# Nanobody substitutions against a DUF3060 protein

The target was a DUF3060 domain-containing protein from Mycobacteriaceae.

Target sequence: MNWTTVAGALATCVVTIAVTPAAPPPAAHAKNGDTHVTGQGLEQTLDCNESTLIVNGTSNIVTAKGTCWAVTVMGSSNTVVADTVVNDITVYGWDATVFYKNGDPFIWDRGRELGMVNRIQRVGP

Starting nanobody, numbered sequentially rather than by an antibody scheme: QVQLQESGGGLVQPGGSLRLSCIASGRVSDIYDVGWFRQVPGKERTFVSGISWDGDSTYYVNSVKGRFTISRDRAKNTVYLQMNSLKPEDTAVYYCAAWDISTYDYYWGQGTQVTVSS

The predicted pose of the binder on its target:
Amino acid sequence: MNWTTVAGALATCVVTIAVTPAAPPPAAHAKNGDTHVTGQGLEQTLDCNESTLIVNGTSNIVTAKGTCWAVTVMGSSNTVVADTVVNDITVYGWDATVFYKNGDPFIWDRGRELGMVNRIQRVGP
Amino acid sequence: QVQLQESGGGLVQPGGSLRLSCIASGRVSDIYDVGWFRQVPGKERTFVSGISWDGDSTYYVNSVKGRFTISRDRAKNTVYLQMNSLKPEDTAVYYCAAWDISTYDYYWGQGTQVTVSS
């Protein structure tokens, strides 16, 4: 058996490994970074532009147009109405309301794990 | 870094009252929301009441609504829980916890025992 056969075997091994890099999904970070709304009693309409929307503070109302990669709500009594959420909706704190129209995000109510009450619901267009 | 210390617990008869205090120290400028929780041995901590740090939004679970009042003194970095009409079922260790906006983390106090019995 000659040395050219050995070279062929190397190529086949590499091919099998390459097929498996159907990579795991990207990390839970937005391609366009974060969009922050932090304050007390703010009312904003914004284009999420594939960012992670982060709402913190008290009694803020955010209407998020377009596509959010994710929505994170902290603090108390904040309301988010989002068009589309892709990756996740994560809520800390209490008395939050997150409505979203489209997408199939993972829902993680971290406030509920501590006995706090939040509302996270898909709603109609 | 934020530190929280509870005080004001004790033994009280049914129908009595206690006032708990949660004093914050350290990097208090980053504290956002403060909640009171309680824990009975062998069970998970449960939320009781919360107050926003920079506003007046308050929240109470149904079992304490009308009996407990949460309030704060911004100048003293202190949150209070006034507990009236106490019942034996309110017996627990009471903890305050603060949401630190800069670290995205809850900081917990050491707890103060409240015992309601004859």
């Amino acid at each position: 058996m000659n040395w050219t056969t050995v070279a062929g075997a190397l190529a086949t091994c590499v091919v099998t490994i390459a097929v498996t890099p159907a990579a795991p999904p990207p990390a839970a970070h937005a391609k366009n970074g974060d969009t922050h709304v932090t304050g007390q009693g703010l009312e904003q309409t914004l284009d999420c532009n594939e960012s992670t929307l982060i709402v913190n503070g008290t009694s803020n109302i955010v209407t998020a147009k377009g596509t959010c990669w994710a929505v994170t709500v902290m603090g108390s009594s904040n309301t988010v109405v989002a068009d589309t959420v892709v990756n996740d909706i994560t809520v800390y704190g209490w008395d939050a309301t997150v409505f979203y129209k489209n997408g199939d995000p993972f829902i993680w109510d971290r406030g509920r794990e501590l006995g706090m009450v939040n509302r996270i619901q898909r709603v109609g267009p | 870094q934020v530190q929280l210390q509870e005080s004001g617990g004790g033994l009280v008869q049914p129908g009595g009252s206690l006032r708990l205090s949660c004093i914050a120290s350290g990097r208090v400028s980053d504290i956002y929301d403060v909640g009171w929780f309680r824990q009975v041995p062998g069970k998970e901590r449960t939320f009781v009441s919360g107050i926003s740090w920079d506003g007046d939004s308050t929240y109470y679970v149904n079992s304490v609504k009308g009996r407990f009042t949460i309030s704060r003194d911004r100048a003293k970095n202190t949150v209070y829980l006034q507990m009236n009409s106490l019942k034996p079922e309110d017996t627990a260790v009471y903890y305050c916890a603060a949401w630190d906006i800069s670290t995205y983390d809850y900081y917990w106090g050491q707890g103060t025992q409240v015992t309601v019995s004859s």

All structures and outcomes here were computed predictions, with no assay behind them.

## The three CDR loops

The first mutant changed I to M at position 51 in CDR2 and Y to V at position 106 in CDR3. I51 had grazed target W94, while Y106 lay against target L114 and M116. This was probably a worse binder. No reliable pose emerged, though valine may have been too short for that hydrophobic patch.

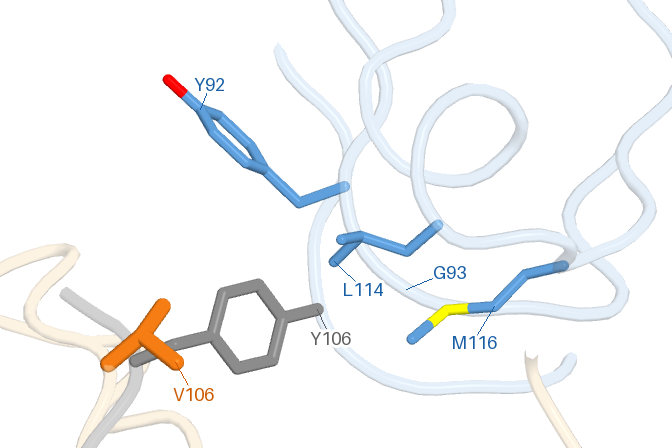
Y to V at position 106, overlaid on the earlier pose near target L114 and M116, with the old side chain gray, the new orange and target residues blue. Throughout, dashed lines are the polar contacts of just the one model drawn; the description keeps to bonds found in a majority of the models.

Next came Y to N at position 32 in CDR1 and W to E at position 99 in CDR3. Y32 had contacted target N56 and G57, and W99 target M74 and Y92. Predicted binding was essentially unaffected. Both replacements made only glancing contact, but a new salt bridge from binder D105 to target R110 may have compensated. Neither substitution was kept.

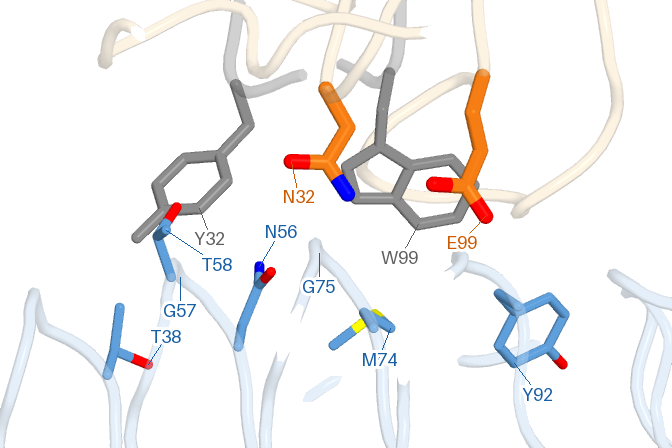
Y to N at position 32 and W to E at position 99, near target N56, M74 and Y92.

Y to N at position 32 was then paired with G to R at position 50, a CDR2 residue that had brushed target W94. In silico, affinity declined relative to the parent sequence. Without a dependable pose, crowding by the long arginine was only a guess.

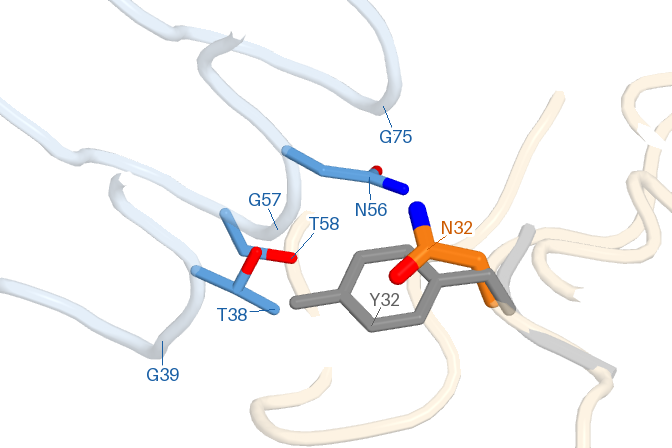
Y to N at position 32, overlaid on the earlier pose near target N56 and G57.

## CDR2 and neighboring position 33

Y to W at position 59 enlarged a ring resting on target W94 and D95. It appeared to have no effect on modelled binding and was dropped. Tryptophan reached target S76 and S77 and hydrogen-bonded to target D95, so extra contacts alone did not ensure a gain.

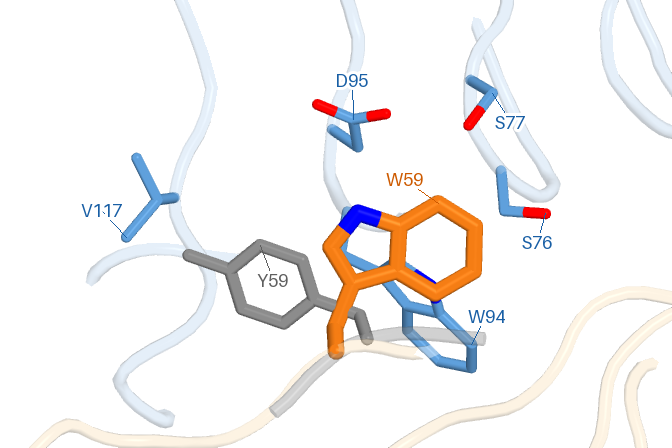
Y to W at position 59, near target S76, W94 and D95.

Another mutant combined D to N at position 33 with D to S at position 54. D33 had touched target G75 and W94 and hydrogen-bonded to the target S76 backbone, while D54 skimmed target Q40 and T58. Predicted engagement faded, and no convincing pose was found. Two negative charges had gone at once, so neither could be blamed alone.

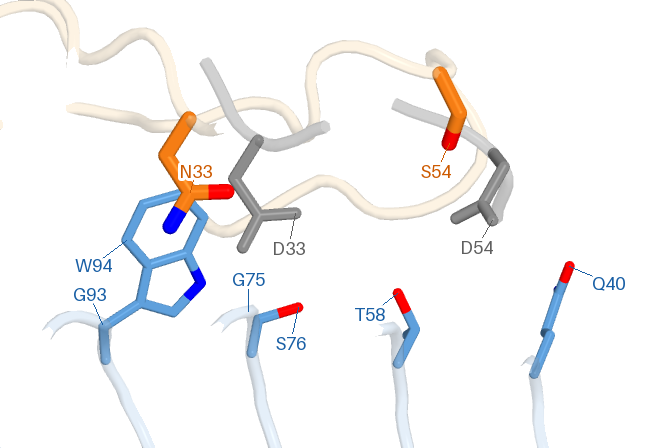
D to N at position 33 and D to S at position 54, near target Q40 and S76.

D to S at position 54 returned alongside G to I at position 55, where glycine had scarcely reached target Q40. This was predicted to be a far better binder and became the parent sequence. S54 hydrogen-bonded to target Q40, which binder Y32 now also touched, although Y106 loosened from target L114. I55 settled against target T58, plausibly burying surface that glycine could not cover.

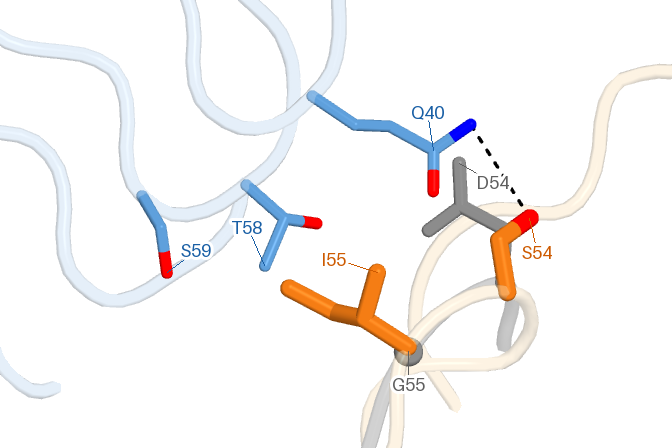
D to S at position 54 and G to I at position 55 near target Q40 and T58, with the old binder overlaid on the new pose.

## CDR3 at target N56 and M74

W to L at position 99 replaced a ring that now hydrogen-bonded to target N56 and leaned on target M74. Under this substitution, predicted binding was far worse. Leucine packed against target M74 and Y92, but its side chain could not hydrogen-bond, and binder I101 also lost its backbone bond to target N56. Hydrophobicity alone seemed insufficient here.

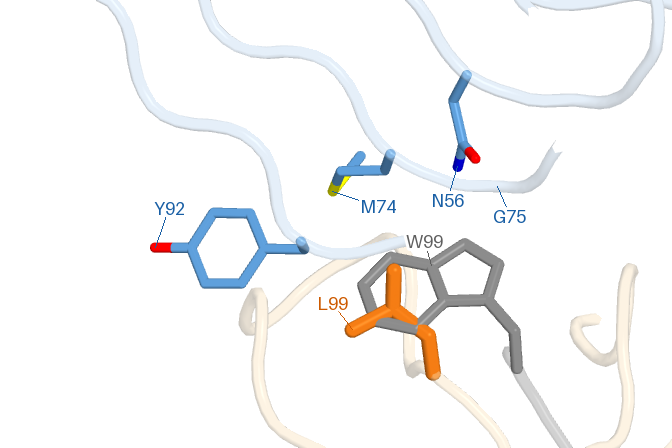
W to L at position 99, near target N56 and M74.

W to Y at position 99 came with D to G at position 56, a CDR2 site without stable target contacts. In silico, affinity improved, and both substitutions were carried forward. Y99 kept the bond to target N56 and covered target G75 as well as M74, while G56 stayed clear of the interface. Tyrosine may have fitted better, but glycine could also have relaxed CDR2.

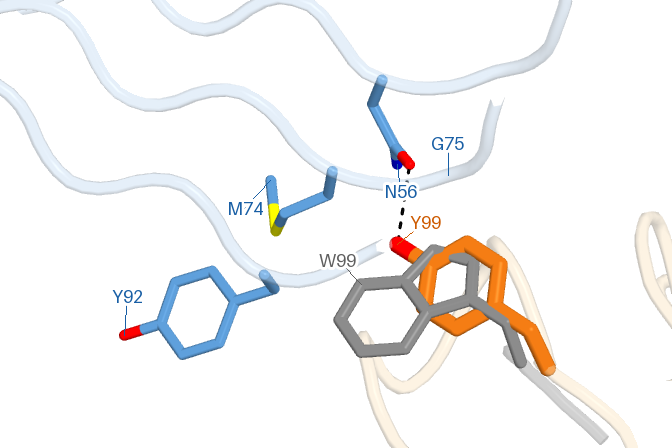
W to Y at position 99, near target N56, M74 and G75.

## Around the target's G57 to S59 loop

S to D at position 52 put a charge where CDR2 had lightly touched target T58 and S76. It appeared to impair modelled binding severely. D52 packed against target T58 and bonded to target S59, but hydrogen bonds from D33 to target T58 and from S54 to target Q40 disappeared. The added carboxylate may have disrupted that polar network.

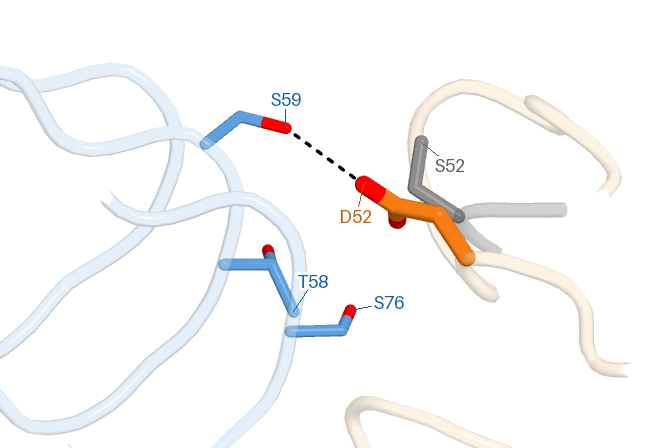
S to D at position 52, near target T58 and S59.

The next mutant carried Y to L at position 59 and, in CDR3, I to T at position 101. Y59 had covered target W94 and D95, and I101 target T38 and N56. Predicted engagement fell sharply. L59 no longer packed against target W94, nor T101 against target T38, though the backbone bond to target N56 survived. Either loss of nonpolar contact could have been responsible.

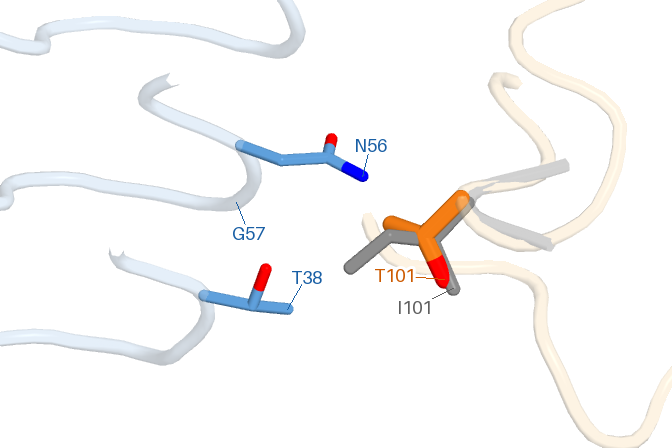
I to T at position 101, near target T38 and N56.

Y to N at position 32 was then tried alone, replacing a ring lying against target Q40 and G57. This was predicted to be a better binder and became the parent sequence. N32 hydrogen-bonded to target Q40, T58 and the G57 backbone. CDR2 gained packing nearby, although binder D33 and S54 each lost a hydrogen bond. A compact amide, both donor and acceptor, seemed to suit this polar site.

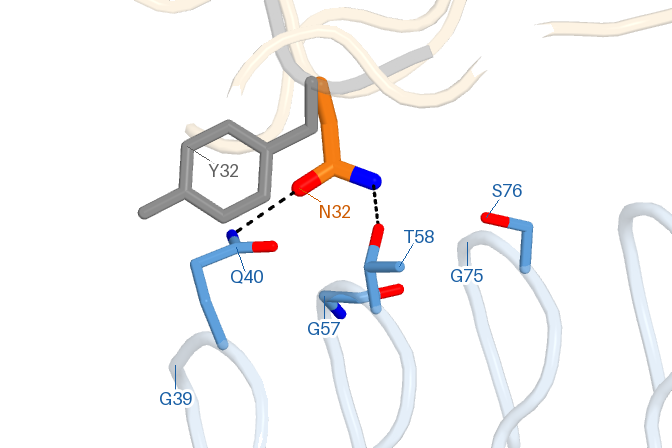
Y to N at position 32, near target Q40, G57 and T58.

## The surface around target Y92 and W94

G to F at position 50 and Y to W at position 59 enlarged two residues bordering target W94. Under this pair, predicted binding was far worse. Both rings packed against that tryptophan, but framework F47 lost its hold there, and D33 lost its bond to the target S76 backbone. Since W59 had been neutral in the starting design, crowding by F50 was the likelier cause.

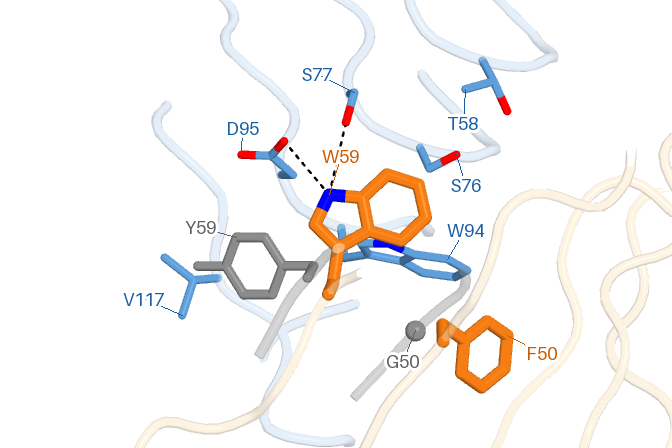
G to F at position 50 and Y to W at position 59, near target W94 and D95.

Y to P at position 99 and Y to D at position 104 removed two CDR3 rings from target M74. In silico, affinity declined steeply. D104 found hydrogen bonds to target Y92 and R110, but P99 only grazed the surface and lost the bond to target N56. The new polar contacts probably could not repay that loss and the uncovering of the methionine.

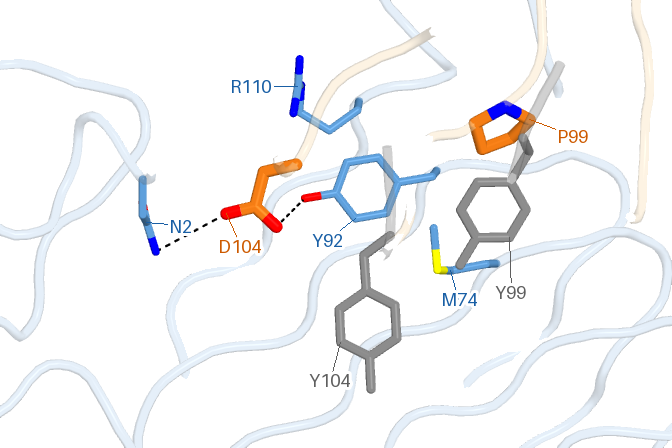
Y to P at position 99 and Y to D at position 104 near target M74 and Y92, with the old binder overlaid on the new pose.

Y to R at position 106 changed a residue that by now only skimmed target G93 and M116. It appeared to leave modelled binding unchanged and was not kept. Arginine made similarly faint contacts, suggesting a peripheral site, though the structure did not explain why several contacts lost elsewhere cost so little.

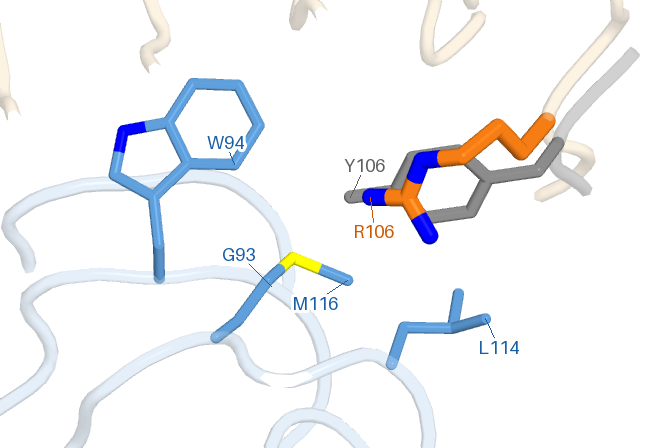
Y to R at position 106, near target G93 and M116.

## From target T38 across to S76

N to Y at position 32 came with Y to E at position 99. The old residues had hydrogen-bonded to target Q40, N56, G57 and T58 between them. Predicted engagement weakened greatly. Y32 rested on target T38 and G57, E99 bonded only to the target G75 backbone, and I101 lost contacts too. Unlike the first Y32 and N32 designs compared earlier, this one had neither an amide at 32 nor a ring at 99, which may have compounded the damage.

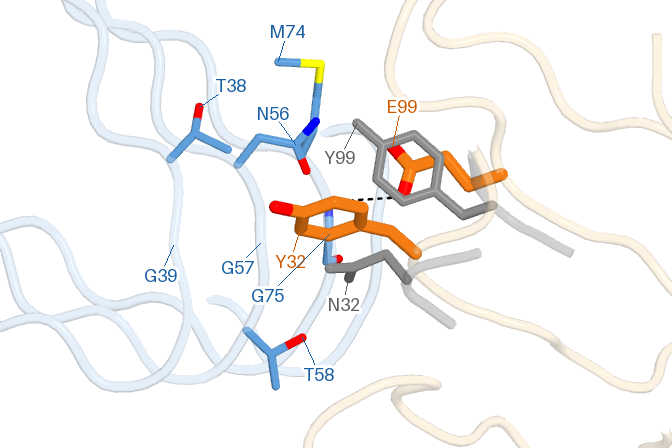
N to Y at position 32 and Y to E at position 99, near target N56, G57 and G75.

Next were S to T at position 52, which sat against target T58, and I to P at position 101, which covered target T38 and N56. This was predicted to be a far worse binder. T52 kept its contact, but P101 retained only the backbone bond to target N56, and N32 lost its grip on target Q40 and G57. Proline may have reshaped CDR3, although threonine could also have contributed.

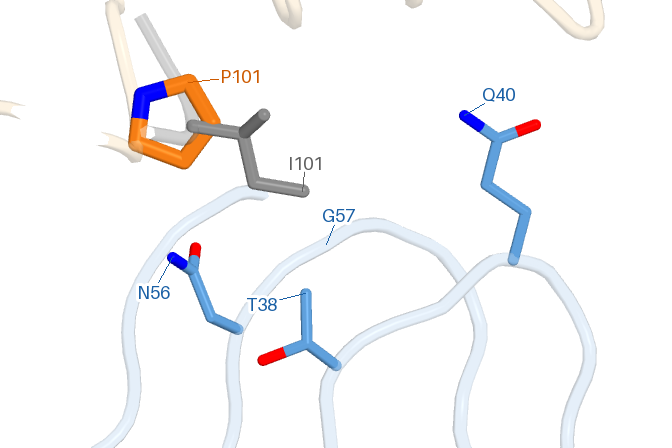
I to P at position 101, near target T38 and N56.

S to D at position 54 and I to L at position 55 altered two residues against target Q40, with I55 also on target T58. Predicted binding was about the same, and the parent sequence stayed. D54 kept its packing, while L55 made lighter contacts. This suggested that the earlier gain here owed more to filling position 55 than to removing a charge.

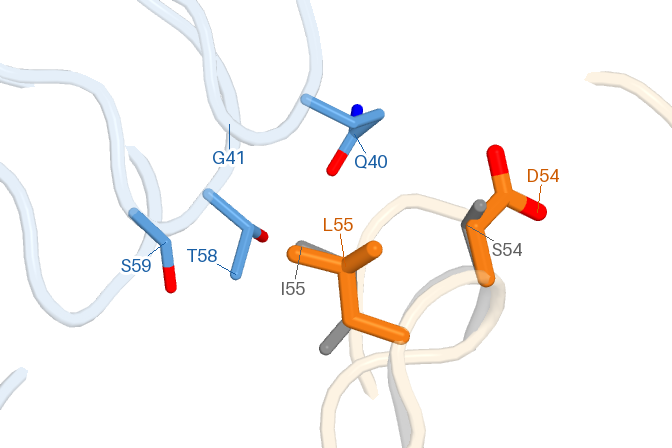
S to D at position 54 and I to L at position 55, near target Q40 and T58.

D to Q at position 33 replaced a residue that hydrogen-bonded to both the backbone and side chain of target S76 and touched target W94. In silico, affinity dropped far below that of the parent sequence. No trustworthy pose emerged, but the longer, neutral glutamine probably could not reproduce aspartate's bonds.

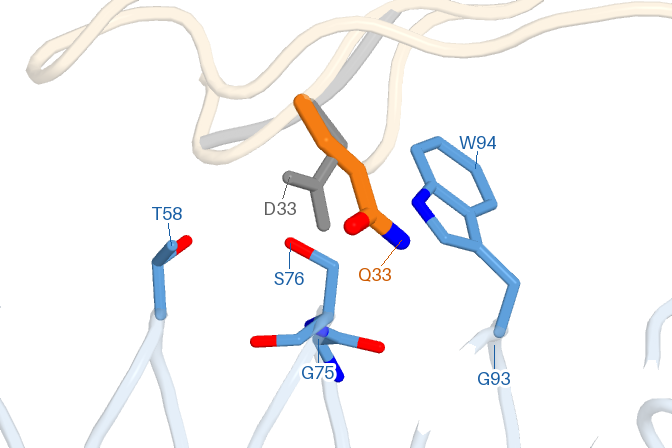
D to Q at position 33, overlaid on the earlier pose near target S76 and W94.

## The whole interface

The best design carried N32, S54, I55, G56 and Y99, and was predicted to bind far better than the start.

Final sequence: QVQLQESGGGLVQPGGSLRLSCIASGRVSDINDVGWFRQVPGKERTFVSGISWSIGSTYYVNSVKGRFTISRDRAKNTVYLQMNSLKPEDTAVYYCAAYDISTYDYYWGQGTQVTVSS

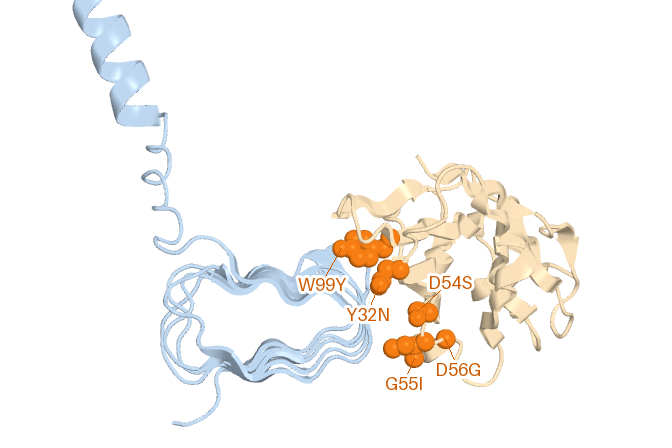
The final complex, with the target pale blue, the binder pale orange and changed side chains as orange spheres.

The predictions favored short polar residues in CDR1: asparagine at 32 for target Q40, G57 and T58, and aspartate at 33 for target S76. In CDR3, they favored a hydrogen-bonding aromatic at 99 for target N56 and M74, supported by I101 and Y104. In CDR2, they favored an aliphatic side chain at 55 and an aromatic at 59. Evidence for those last four preferences came mostly from paired substitutions.

Framework F37, F47 and W108 covered the target's hydrophobic L114 to M116 stretch but were never varied. Positions 54 and 106 tolerated some change. The predictions argued against bulk at 50, aspartate at 52, amides at 33, leucine at 99 and proline at 99 or 101.